A lysine on an exposed loop is the signature of this site, since it is the residue that cells convert to hypusine in eukaryotic translation initiation factor 5A. Our target was that protein, from Cryptophyceae.

Here is its sequence: MSSDDDYDAADSGAADCTPIEAGAARKGGFLVIKGQPCKIVDVSKAKVGKHGAAKCHFVGIDIFTSKKYEAICPASAQLSEPIVTRAEYQLCDISEDGFLSLMTKDGDMRDDLKLPEDETISKKLQERFDAGTDTLVTVLIAMGKEQVIDMKDMAN

And here is the starting design, a helical minibinder of 92 residues: GEDNLEYFITFLKKAEEADNEQDQIIALLLLQILIVMMMMEILEEIYEEIQEAHGGGGPEAERIYDELDDMLDEIQDRLFDEIQRVIDEQQQ

Predicted starting complex, target first:
Amino acid sequence: MSSDDDYDAADSGAADCTPIEAGAARKGGFLVIKGQPCKIVDVSKAKVGKHGAAKCHFVGIDIFTSKKYEAICPASAQLSEPIVTRAEYQLCDISEDGFLSLMTKDGDMRDDLKLPEDETISKKLQERFDAGTDTLVTVLIAMGKEQVIDMKDMAN
Amino acid sequence: GEDNLEYFITFLKKAEEADNEQDQIIALLLLQILIVMMMMEILEEIYEEIQEAHGGGGPEAERIYDELDDMLDEIQDRLFDEIQRVIDEQQQ
């Protein structure tokens, strides 16, 4: 939703969730918590008495920032489940400003992604690039956000 | 059910091992919610036994059951409200 990100991706962020009832959300699934795409790491549910409404407590980890988010809502609440996808690219270059030049299997290039803030991943990427290691990166895609989350050696 | 004791010990350990005060408070509130859930289960079991017994408990037993269930629901709701307050303070 920031003005810096809007030009070519107007439809992707808002349309990339499906509805989910809070009571159906499970540990290991995905959930939008505080506006962020999270992986659910804990669910606590209250059993209700004769007249009460069930409540859920969720703990989620933002899949991009690793920040913890929590929420409490009725079990009947309609929440959003982010559609989370992955794409693989060949790492071709890392600029001095930290931008990645990535190539698809079809040869199309992109250079709009930066090194992730996670220093462990960024350090490994830089070390592999400096060493000349042919590297595939995995980009996680959700809610209009994209970030490199993993890497491996290219086979052959 | 009978696995509630294991959950109880788990939440108590989470409270003791929490890295910050807010996580500790949330863990203790979740533990209190579990205790309320256990009380509701016990209350329901007692009521069902009274209904199955010869003679039942009649209108007075039903009234007492309803009042206790309502009190436990209210306590549970307040505990969830307090967790929400702690979450709000922690995240903004």

The binder's second and third helices lay across the target's strands and reached the loop carrying that lysine, Lys50. All the structures and binding effects here were computed, and would need confirming by experiment.

We began with M40A, in the second helix, where methionine rested against target Gly49. The mutation was predicted to spare affinity. Alanine made no lasting contact, while binder Tyr65 picked up target Lys50, perhaps compensating. The starting sequence remained the working design.

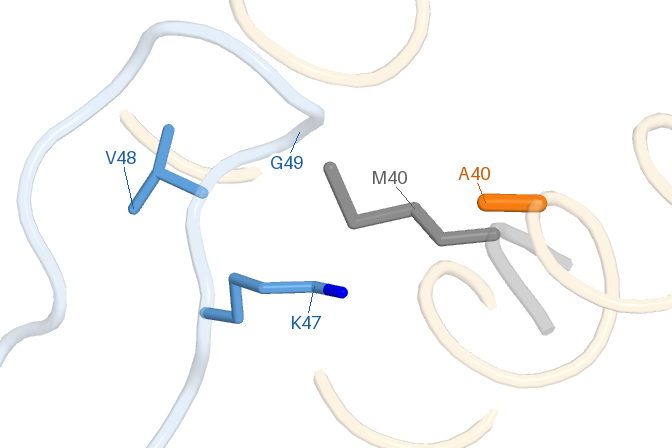
M40A beside target Lys47, Val48 and Gly49, with the old side chain in gray, the new in orange and the target's residues in blue. The close-ups each come from a single predicted structure, whose polar contacts are dashed; the text follows the consensus of the predictions, so the two can differ.

Next came Q76V, in the third helix, where glutamine grazed target Ala46 and Lys47. The prediction read as affinity-enhancing. Valine settled against target Val48, and a compact nonpolar group probably suited that neighbor better than an amide. Val76 joined the working design.

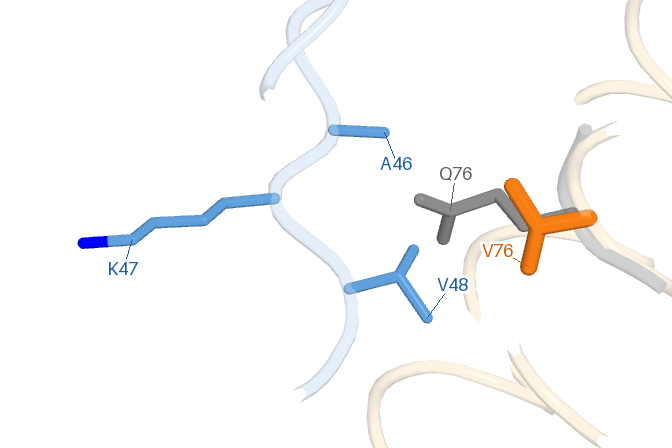
Q76V with target Ala46, Lys47 and Val48.

In the first helix, K14M replaced a lysine that formed a salt bridge with target Asp42. Here's what it did in the model: it lowered affinity. Methionine found no steady partner, suggesting that the charge had mattered. Lys14 stayed.

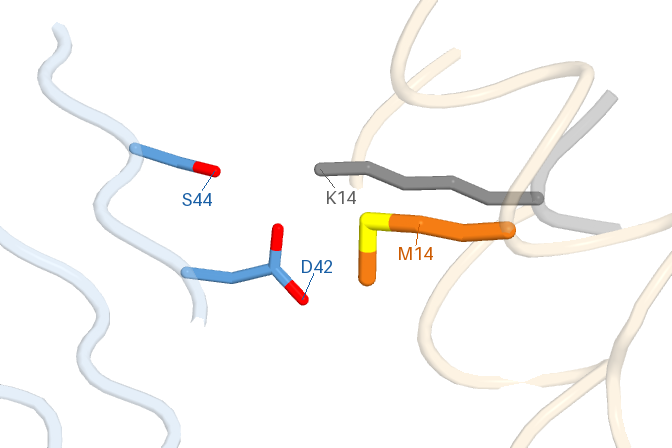
K14M with target Asp42 and Ser44.

Y7Q, in the same helix, changed a tyrosine that had no regular contact with the target. What it did, basically, was boost predicted binding. Glutamine had no such contact either, so the interface offered no explanation. The replacement was carried forward.

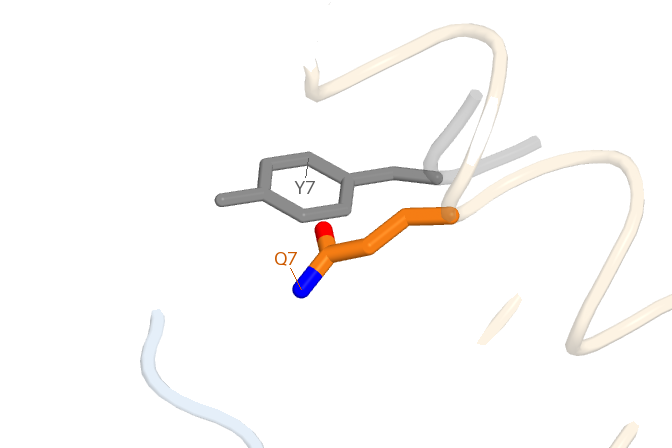
Y7Q, with no target residue near enough to draw.

Near the end of the third helix, Q91D changed a glutamine that brushed target Lys34, Lys68, Tyr69 and Glu70. In this variant, the modelled interaction was preserved. Aspartate formed a salt bridge with Lys34, and binder Asp69 gained a hydrogen bond to the backbone of target Gly49. Those gains may only have repaid the cost of shedding water, and Gln91 stayed.

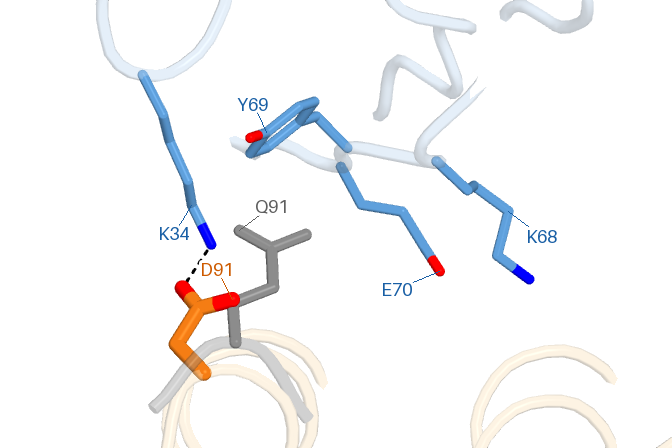
Q91D with target Lys34, Lys68, Tyr69 and Glu70.

Then came D73L, in the third helix, where aspartate lay against target Val48 and hydrogen-bonded to the backbone of target Gly52. Were the binder to take this on, the expected result would be weaker binding. Leucine kept the Val48 contact but lost the hydrogen bond, and its bulk may have hindered the loop. It was dropped.

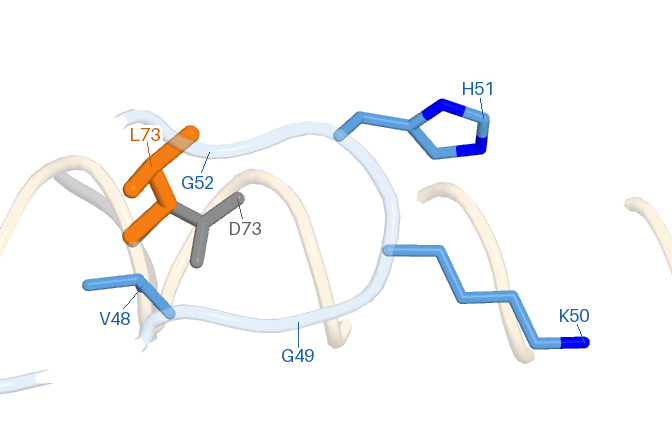
D73L beside the target loop from Val48 to Gly52.

D73S replaced that same aspartate, with its links to target Val48 and Gly52. This mutation left computed affinity about level. Serine hydrogen-bonded to the backbone of Val48 instead, so a small polar group seemed an adequate substitute. The working design was unchanged.

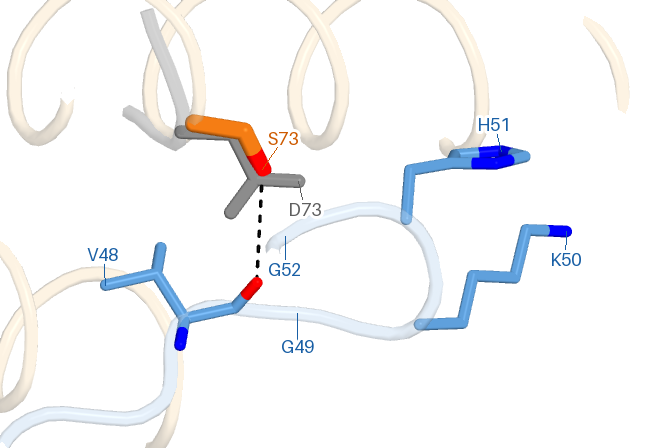
D73S beside target Val48, Gly49, Lys50, His51 and Gly52.

Farther along the helix, Q84Y replaced a glutamine at the fringe of target Ile72. The computed verdict was affinity-reducing. Tyrosine also only skimmed Ile72, leaving the decline unexplained by contacts. Gln84 was retained.

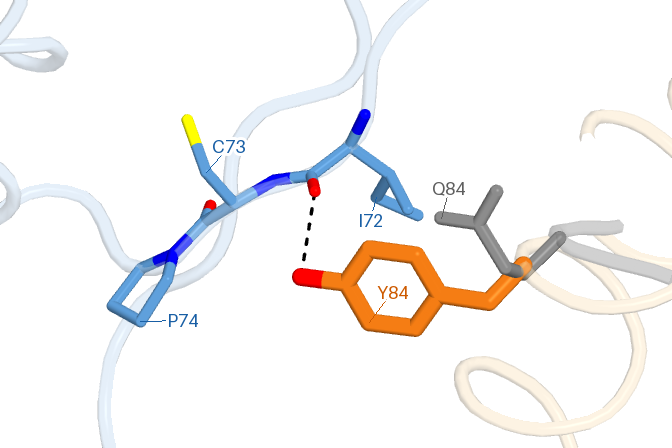
Q84Y with target Ile72, Cys73 and Pro74.

The next step was I33L, in the second helix, where isoleucine lightly touched target Ala46. Here's what that did: it sharply lowered predicted affinity. The binder could no longer be placed reliably, so there were no new contacts to trust. Isoleucine's branching may have mattered to how the helices fitted together, and it stayed.

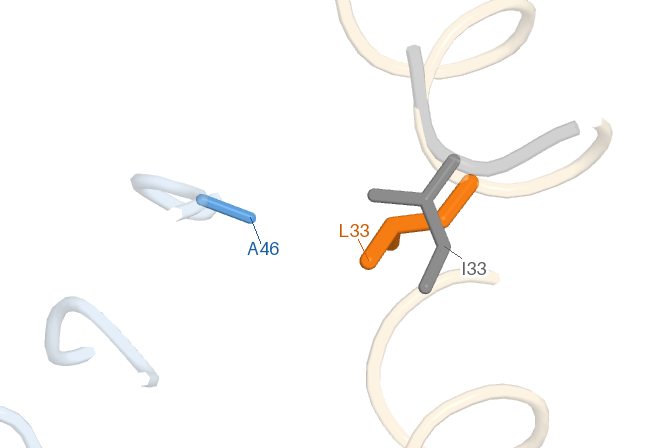
I33L with target Ala46.

F80Q changed a third-helix phenylalanine that nestled against target Ala46, Lys55 and Ile72. What it did, in short, was greatly reduce modelled binding. No convincing arrangement of the complex emerged. A polar amide probably could not cover the nonpolar surface that the ring had spanned, and Phe80 was kept.

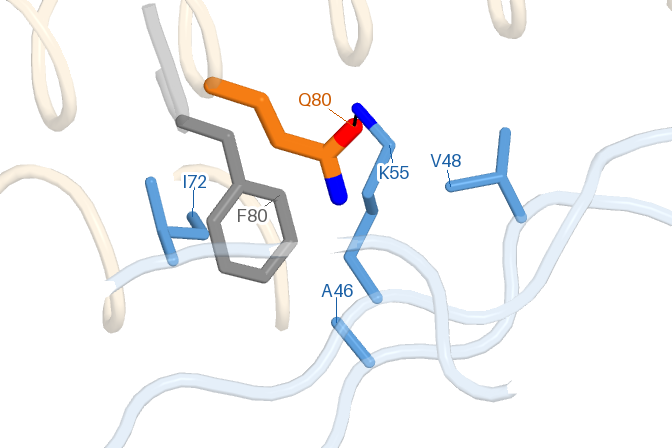
F80Q with target Ala46, Val48, Lys55 and Ile72.

Back in the second helix, I26Q replaced an isoleucine just within reach of target His57 and Glu70. In this variant, the predicted interaction was severely weakened, and the binder's position became uncertain. Isoleucine may have supplied nonpolar support that its faint target contacts did not reveal. It remained in place.

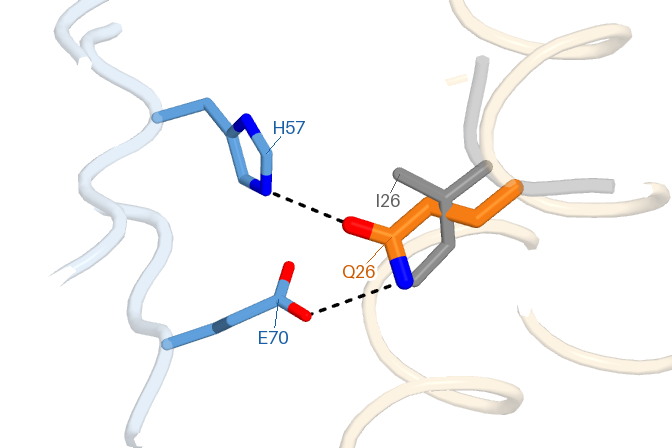
I26Q with target His57 and Glu70.

L72M, in the third helix, changed a leucine that grazed target Val48. Were the binder to adopt it, we would expect essentially no change in binding. Methionine met Val48 just as lightly, while binder Asp66 lost its salt bridge to target Lys50, apparently at little cost. Leu72 stayed.

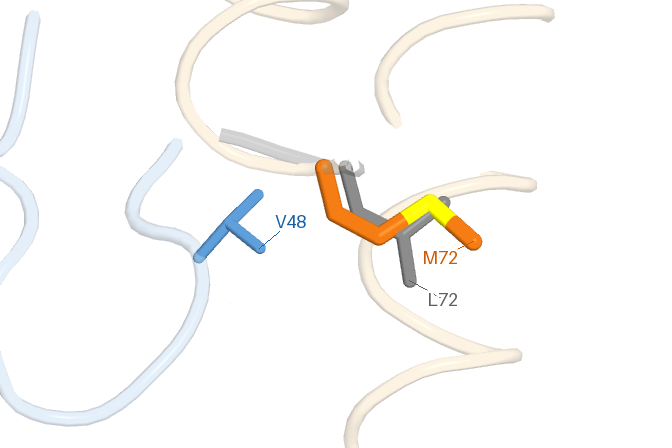
L72M with target Val48.

D73G returned to the aspartate that touched target Val48 and bonded to the backbone of target Gly52. The mutation boosted predicted affinity. Glycine only brushed target Val48 and Gly49, so the hydrogen bond seemed dispensable. With leucine worse and serine level, a plausible reading was that the loop benefited from extra room. Gly73 entered the working design.

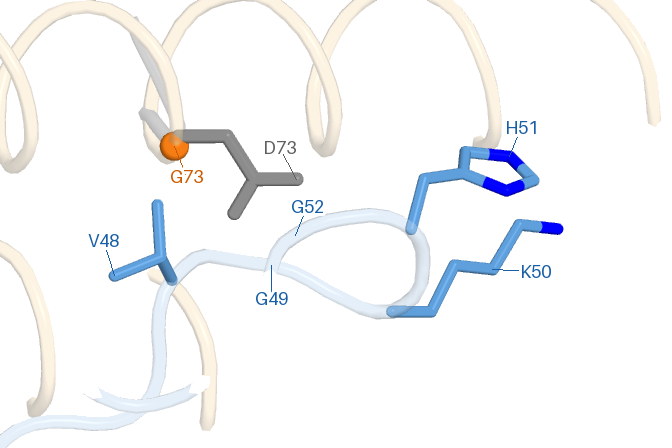
D73G beside the target loop from Val48 to Gly52.

Q90M replaced a glutamine late in the third helix that had a glancing contact with target Glu70. The prediction came back affinity-neutral. Methionine skimmed target Lys68 and Glu70, probably burying too little surface to matter, and was not adopted.

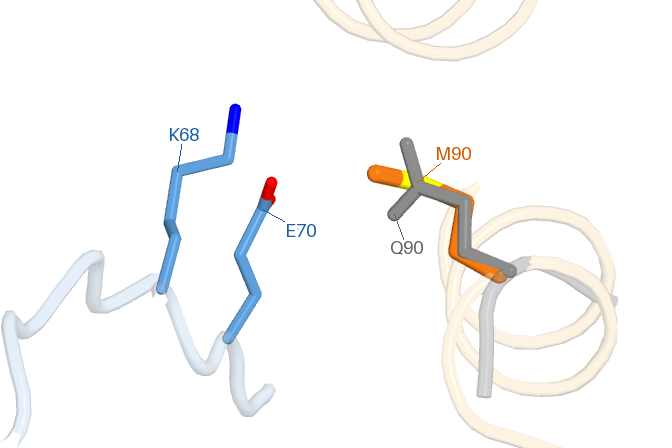
Q90M with target Lys68 and Glu70.

I83W, in the same helix, changed an isoleucine seated against target Ile72. Here's what happened to computed affinity: it fell steeply. The model gave no dependable placement for the binder. Tryptophan was likely too large for the space, and Ile83 stayed.

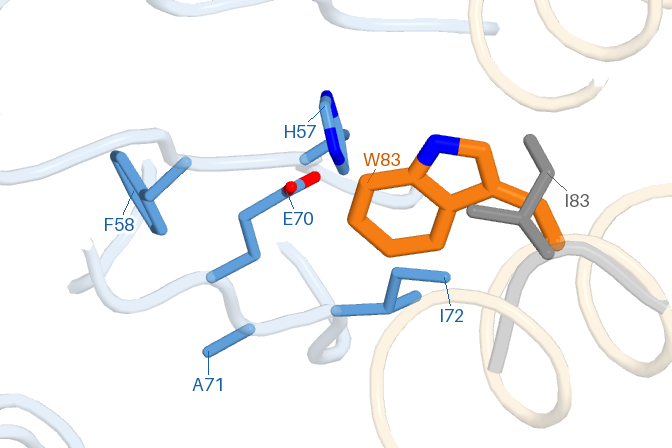
I83W laid onto the earlier design's pose, with target His57, Phe58, Glu70, Ala71 and Ile72.

D69E lengthened a third-helix aspartate that rested on target Gly49 and hydrogen-bonded to the backbone of target Lys50. What it did, basically, was leave predicted binding as it was. Glutamate kept both contacts and also leaned against Lys50, so either acid seemed able to do the job. The working design kept Asp69.

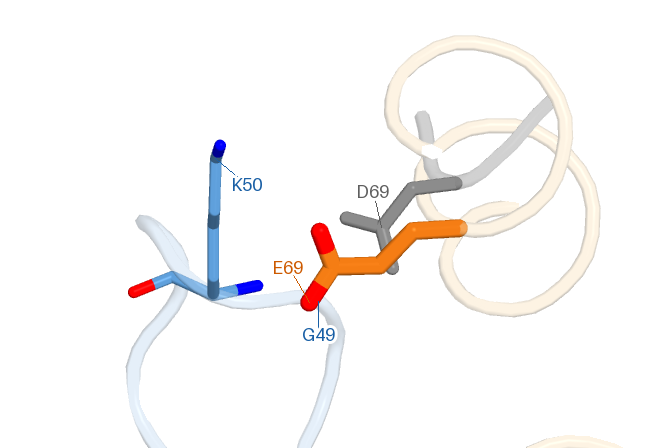
D69E with target Gly49 and Lys50.

M40Y revisited the second-helix methionine, which by then only brushed target Lys47 and Gly49. In this variant, the computed interaction held steady. Tyrosine lay against target Val48 and Gly49, but with alanine also neutral, this position seemed to contribute little. Met40 remained.

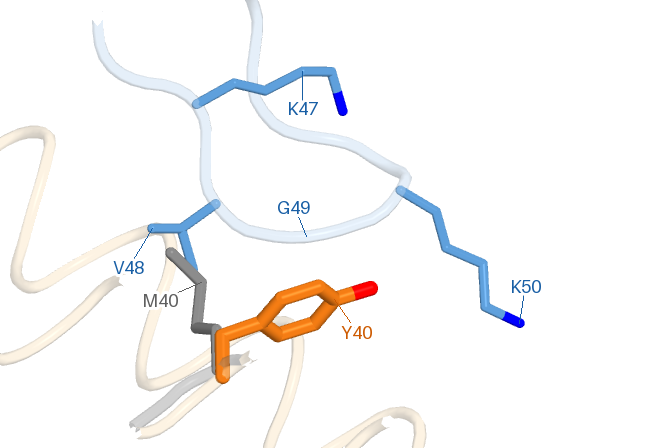
M40Y with target Lys47, Val48, Gly49 and Lys50.

One turn away, M37N replaced a methionine that sat against target Ala46. Were the binder to take this on, the predicted result would be improved binding. Asparagine touched both Ala46 and target Lys47 and hydrogen-bonded to the Lys47 backbone, while binder Met40 settled onto target Gly49. The short amide probably helped by satisfying an exposed backbone group, and it was kept.

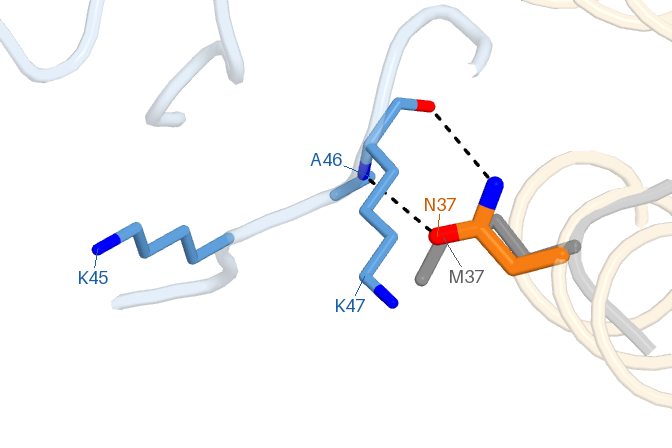
M37N with target Lys45, Ala46 and Lys47.

That gave the best design overall, carrying Y7Q, M37N, D73G and Q76V. It was predicted to bind far better than the start, with a confidently modelled interface.

Here is its sequence: GEDNLEQFITFLKKAEEADNEQDQIIALLLLQILIVNMMMEILEEIYEEIQEAHGGGGPEAERIYDELDDMLGEIVDRLFDEIQRVIDEQQQ

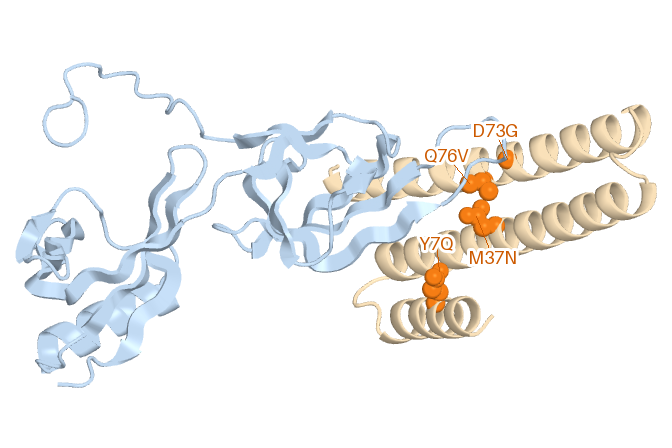
The whole final complex, with the target pale blue, the binder pale orange and the side chains that differ from the start as orange spheres.

So what did this target want from a binder? Over the strands, the predictions favored closely fitted nonpolar side chains: the ring of Phe80 across target Ala46, Lys55 and Ile72, with Ile83 alongside, and isoleucines at binder positions 26 and 33. They also favored a positive charge at position 14, facing target Asp42. Binder Leu30 on target His57, Ile87 on target Glu70 and Ile72, and Asp23 paired with target Lys68 belonged to the interface too, though none was tested.

Along the loop, the predictions favored compact residues and bonds to backbone: valine at binder position 76 against target Val48, glycine at 73, and asparagine at 37 bonding to target Lys47. Either acid served at 69, and glutamine was preferred at 7 for reasons the contacts did not show. Extra contacts from positions 40, 90 and 91 brought no clear gain. What the predictions warned against was leucine at 33 or 73, tryptophan at 83, tyrosine at 84, losing the charge at 14, and putting a polar amide at 26 or 80.